The target is an ArnR1-like winged helix-turn-helix domain-containing protein from an unclassified member of the Nitrososphaerota, and the sequence may cover just one domain. Its site is mostly helical, with charged and hydrophobic side chains close together. The binder is an antibody Fv.

Target: MQAGKLDIVAAILQSCSSPAGSSKKELRSKTNIGIKQLNELLKMMEAKNLISKSAPDSGRDRITLKITERGIKFLVMYDAVKMKYLTASSST

Starting Fv: VH: QVQLQQSGPEDVKPGASVKISCKASGYSITSKDYYWNWVKQSPGKGLEWLAHINHKGITDYNPSLKSRATLTVDKSSSTVYLELRSLTSEDSSVYYCARAYVPSSYSYLDYWGQGTTVTVSS VL: DIVMTQTPSSLPVSLGDQASISCRSSQSLNFNDSLKYLEWYLQKPGQSPKLLIYKASNRASGVPDRFSGSGSGTDFTLKISRVEAEDLGIYYCFQSLGLPATFGAGTKLELK

Numbering runs sequentially along each chain. Binder residues are marked heavy or light, and the rest belong to the target. At the start, the heavy chain meets N49, E69 and R70, while the light chain meets S17, I72, K73, L75, V76 and M77.

All structures and binding changes here are computed, not measured. Each design is compared with the parent, the best design so far.

## Design 1: Heavy 58 and 107

Heavy I58 in CDR-H2 rests against N49 and R70, and heavy S107 in CDR-H3 grazes E69. What does heavy I58W + heavy S107N do?

Prediction: Binding weakens, and the model finds no reliable pose. Both side chains grow, so crowding is plausible, but neither can be singled out.

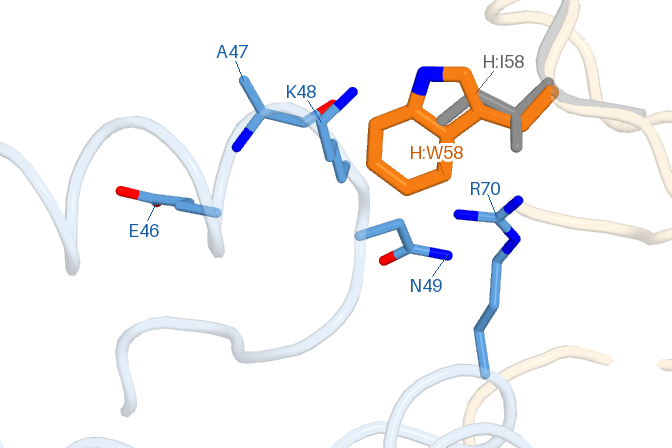
Heavy I58W overlaid on the parent's pose near target N49 and R70, with the old side chain gray, the new one orange and target residues blue. Each close-up shows one of several predicted models, with close polar atoms joined by dashes; the text counts only contacts that most of the models share.

## Design 2: Heavy 105

Heavy S105 in CDR-H3 just brushes E69 and I72. How does the longer amide of heavy S105N fare?

Prediction: Binding stays about the same. The asparagine settles against I72, apparently too small a gain to matter, and the parent keeps serine.

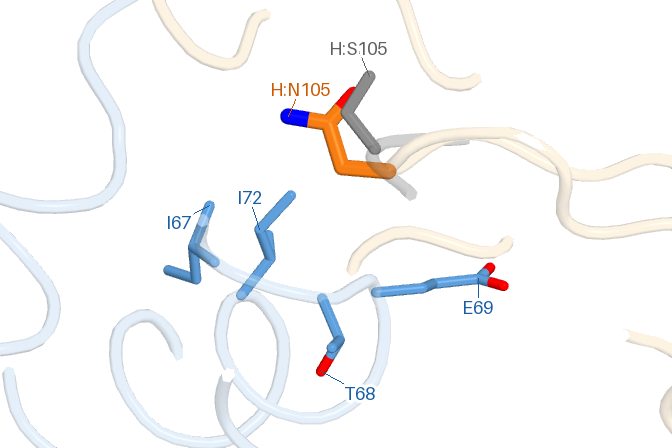
Heavy S105N beside target I67, T68, E69 and I72.

## Design 3: Heavy 106 and light 37

Heavy Y106 hydrogen-bonds to E69 through its backbone, and light Y37 in CDR-L1 lightly touches E69 and I72. What follows from heavy Y106P + light Y37D?

Prediction: The pair weakens binding and leaves the pose uncertain. Proline has no backbone NH to donate, and aspartate puts a negative charge near E69. Either could be responsible.

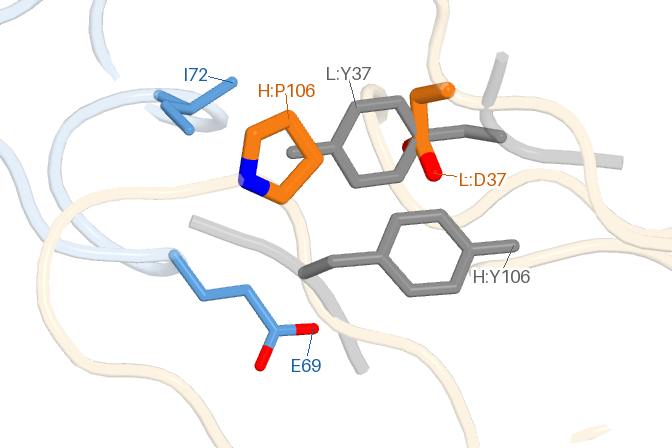
Heavy Y106P + light Y37D near target E69 and I72.

## Design 4: Heavy 107 and light 31

Heavy S107 sits at the edge of E69, while light F31 in CDR-L1 lies against S17, I72 and L75. What happens with heavy S107Y + light F31Y?

Prediction: Weaker binding, with no dependable pose. A ring may not fit at heavy 107, or the added hydroxyl at light 31 may suit its largely hydrophobic surroundings poorly.

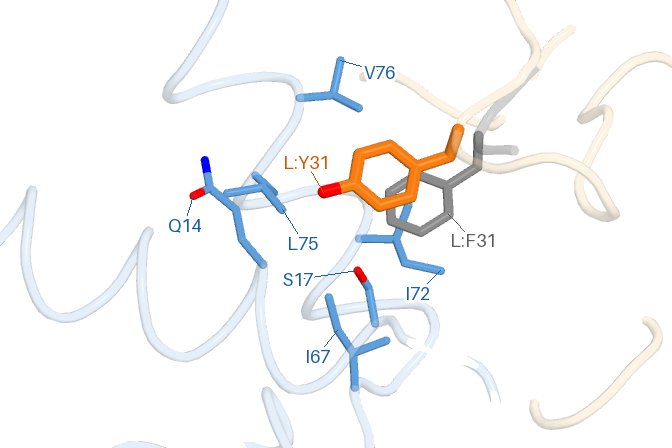
Light F31Y among target S17, I72, L75 and V76.

## Design 5: Heavy 107

What about heavy S107L alone, replacing the serine that skims E69?

Prediction: This weakens binding, and the pose is again unresolved. Asparagine, tyrosine and leucine are all larger than serine, which suggests limited room here, though only leucine is tested alone.

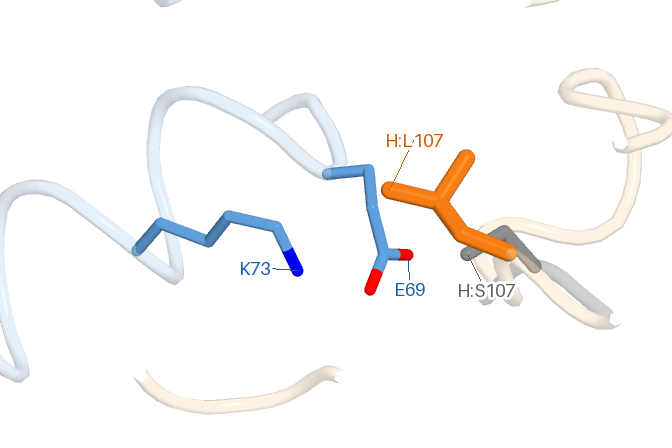
Heavy S107L laid onto the parent's pose beside target E69 and K73.

## Design 6: Light 96

Light S96 in CDR-L3 makes a backbone hydrogen bond to K73. What does light S96H change?

Prediction: It strengthens binding and becomes the parent. Histidine hydrogen-bonds to E69 in place of the K73 bond. Heavy S107 gains a backbone hydrogen bond to E69, while light L99 loses its packing on M77. Better pairing of the E69 carboxylate probably outweighs the losses.

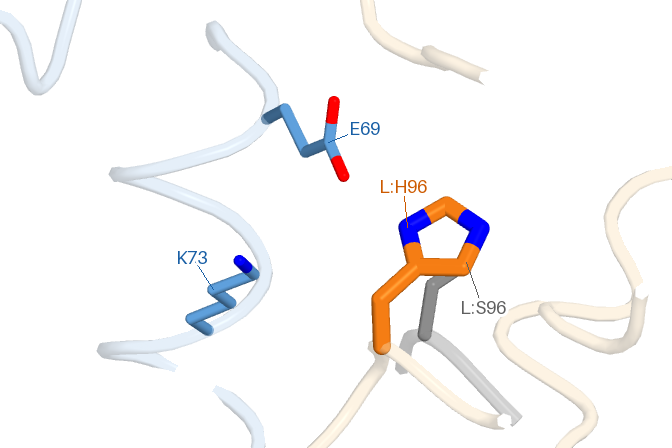
Light S96H with target E69 and K73.

## Design 7: Heavy 105

Heavy S105 now lies loosely along I67, T68, E69 and I72. Does the charge of heavy S105D matter?

Prediction: Binding hardly moves, so the parent stands. Aspartate keeps the same faint contacts, and heavy S104 adds a backbone-to-backbone hydrogen bond with E69. The position may be exposed enough to tolerate a charge.

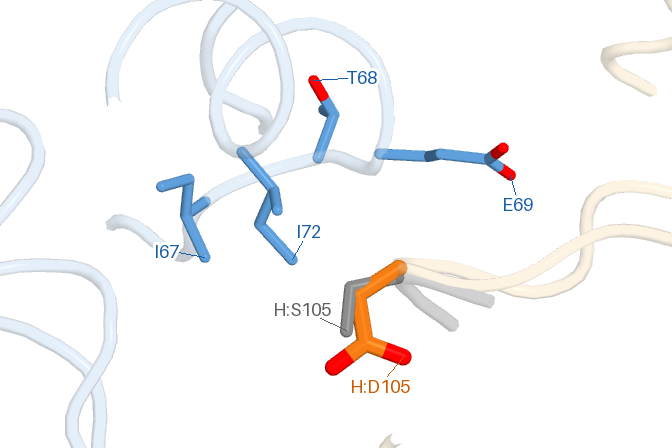
Heavy S105D alongside target I67, T68, E69 and I72.

## Design 8: Light 31

Light F31 covers S17, I72 and L75. How does light F31I, hydrophobic but smaller, compare?

Prediction: Binding weakens sharply, and no convincing pose emerges. A branched side chain probably cannot cover this patch as a flat ring does.

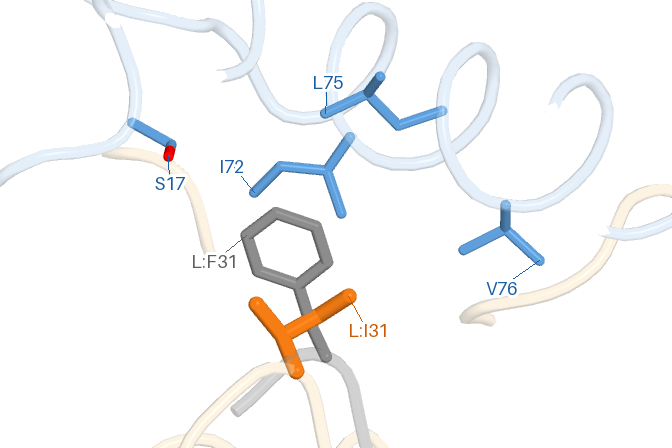
Light F31I facing target S17, I72, L75 and V76.

## Design 9: Light 31 and 97

Light F31 contacts that same patch, and light L97 in CDR-L3 leans on V76. What comes of light F31L + light L97Y?

Prediction: The pair greatly weakens binding, with the Fv's placement in doubt. Losing the phenyl ring would fit the isoleucine result, but the bulkier tyrosine could also contribute.

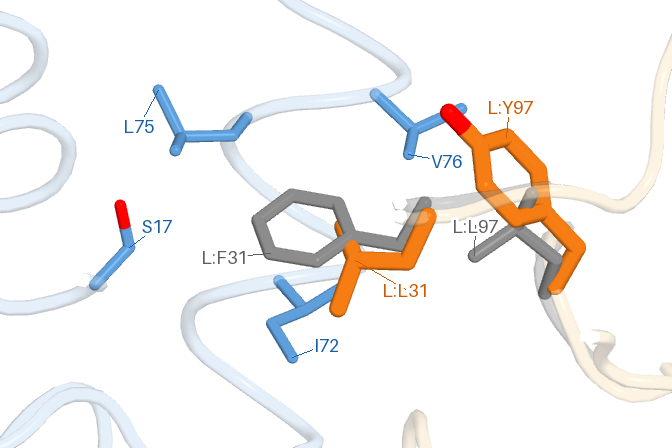
Light F31L + light L97Y overlaid on the parent's pose near target S17, I72, L75 and V76.

## Design 10: Light 98

Light G98 in CDR-L3 has no stable contact with the target. What happens when light G98W adds a large side chain?

Prediction: Binding strengthens, and tryptophan is carried forward. It packs against V76, M77 and A80, likely burying hydrophobic helix surface that glycine cannot reach. Light F31 also picks up V76 and light L99 meets K73, although light H96 loses its hydrogen bond to E69.

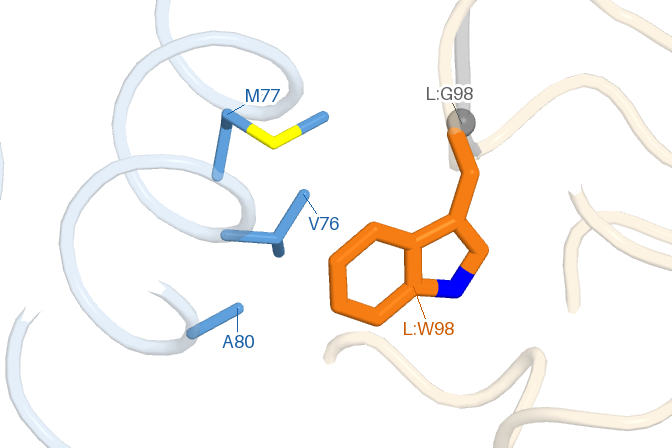
Light G98W against target V76, M77 and A80.

## Design 11: Heavy 54 and 60

In CDR-H2, heavy N54 grazes N49 and heavy D60 forms a salt bridge with R70. What is the effect of heavy N54S + heavy D60A?

Prediction: Much weaker binding, without a trustworthy pose. Alanine cannot pair with arginine, so the lost salt bridge is the natural suspect, but the replacements are not tested separately.

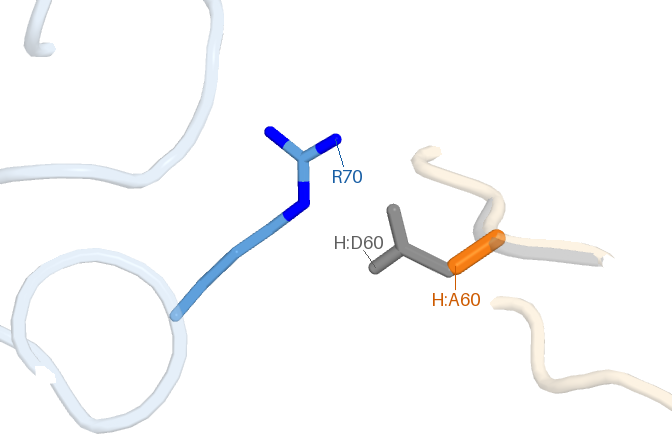
Heavy D60A laid onto the parent's pose opposite target R70.

## Design 12: Heavy 105 and light 37

Heavy S105 still skims I67, T68, E69 and I72, while light Y37 by now packs against E69 and I72. How does heavy S105N + light Y37F do?

Prediction: Together they strengthen binding, and both enter the parent. Asparagine packs on T68 and I72, and phenylalanine keeps the tyrosine's contacts. Heavy S105N alone changed little in an earlier parent, so the gain may come from shedding the hydroxyl, from the combination or from the altered surroundings.

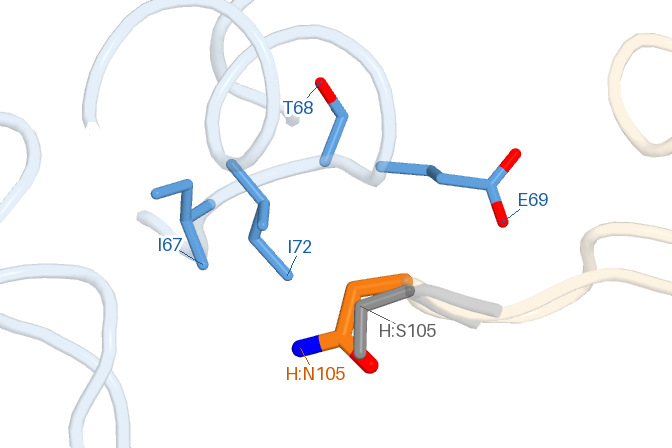
Heavy S105N next to target I67, T68, E69 and I72.

## Design 13: Heavy 54

Heavy N54 only brushes N49. What does a carboxylate do there, with heavy N54D?

Prediction: Binding is essentially unchanged, and asparagine stays. Aspartate hydrogen-bonds to N49, and heavy K56 comes to rest on N49 too. The cost of pulling a charge away from water may cancel these gains.

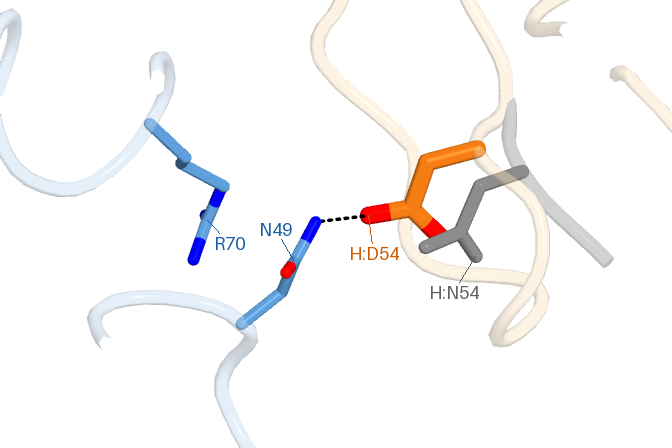
Heavy N54D near target N49 and R70.

## Design 14: Light 33

Light D33 in CDR-L1 makes no lasting target contact. Does light D33P, which restricts the backbone, make a difference?

Prediction: Binding holds about level, and the parent is retained. Proline also stays clear of the target, and the loop seems to accommodate it.

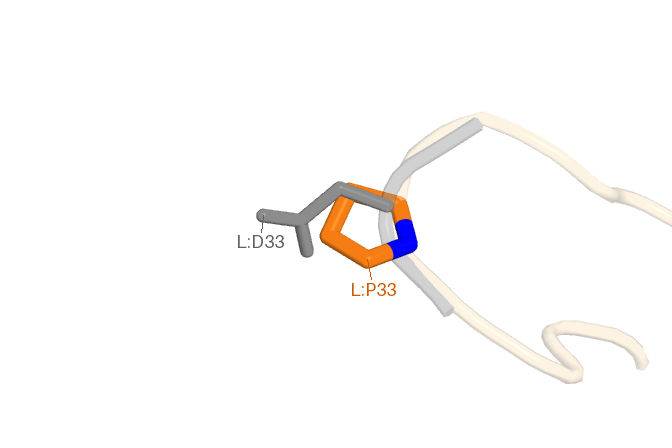
Light D33P, with no target residue close enough to draw.

## Design 15: Heavy 104

Heavy S104 in CDR-H3 lightly touches T68 and E69. What does heavy S104D bring?

Prediction: There is no real change in binding, so serine remains. Aspartate has no steady contact with the target, suggesting that the serine's light touch contributes little.

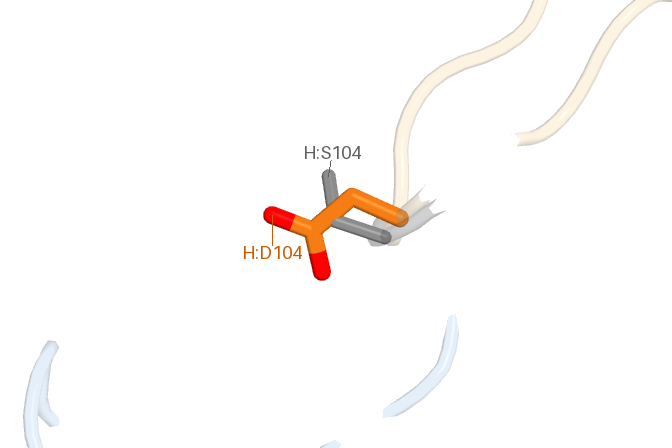
Heavy S104D, with no target residue within drawing range.

## Design 16: Light 35

Light L35 in CDR-L1 just reaches I72. How does the more flexible methionine of light L35M fare?

Prediction: Binding is much as before, and leucine is kept. Methionine packs against I72, but the contacts do not explain why that brings no gain.

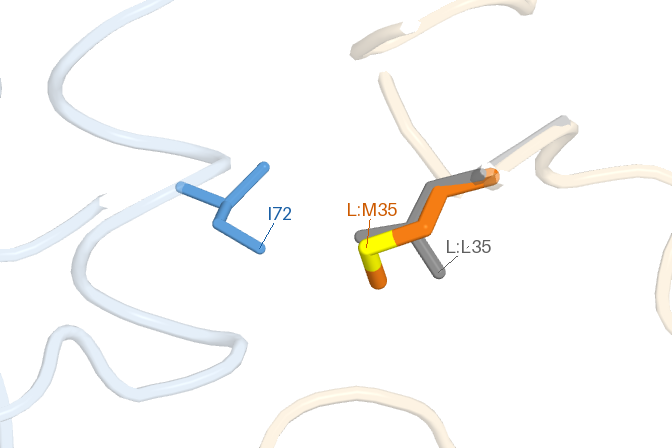
Light L35M beside target I72.

## What this target wants

The best is design 12, which carries light S96H + light G98W + heavy S105N + light Y37F. Its interface is modelled with confidence, and it is predicted to bind far more strongly than the starting Fv.

Final Fv: VH: QVQLQQSGPEDVKPGASVKISCKASGYSITSKDYYWNWVKQSPGKGLEWLAHINHKGITDYNPSLKSRATLTVDKSSSTVYLELRSLTSEDSSVYYCARAYVPSNYSYLDYWGQGTTVTVSS VL: DIVMTQTPSSLPVSLGDQASISCRSSQSLNFNDSLKFLEWYLQKPGQSPKLLIYKASNRASGVPDRFSGSGSGTDFTLKISRVEAEDLGIYYCFQHLWLPATFGAGTKLELK

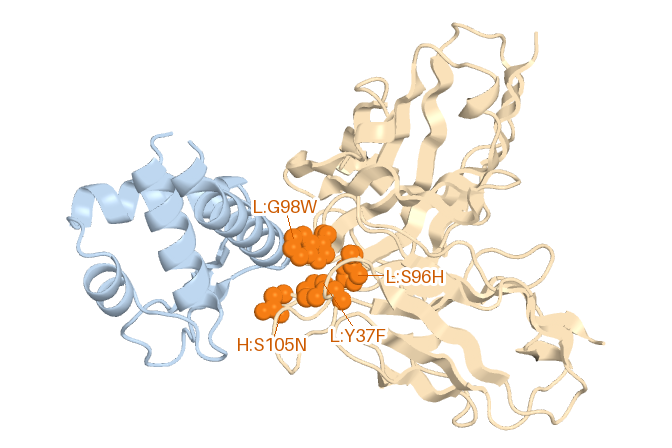
The final complex, with the target pale blue, the binder pale orange and side chains that differ from the start as orange spheres.

The predictions favor broad hydrophobic cover of the helix running from I72 to A80. Phenylalanine at light 31 spans S17, I72, L75 and V76, leucine at light 97 meets V76, and tryptophan at light 98 extends the cover over M77 and A80. Light L99 rests on K73.

Around E69, they favor a small serine at heavy 107, which hydrogen-bonds to it through both backbone and side chain, with heavy V102 packed alongside. Light F37 and heavy N105 are favored as a pair flanking I72. Histidine is preferred at light 96, although in the final model it makes a backbone hydrogen bond to K73 rather than bonding to E69.

On the other side of the site, the favored arrangement keeps an acid at heavy 60 for R70, heavy Y35 hydrogen-bonded to N49, and heavy I58 against K48, N49 and R70.

The clearest things to avoid are a larger side chain at heavy 107 and an aliphatic one at light 31. Heavy I58W, heavy Y106P, heavy D60A, light Y37D, light F31Y and light L97Y are suspect, but each appears only in a pair. The single replacements tried at heavy 54, 104 and 105 and light 33 and 35 barely shift predicted binding, even when they add a contact.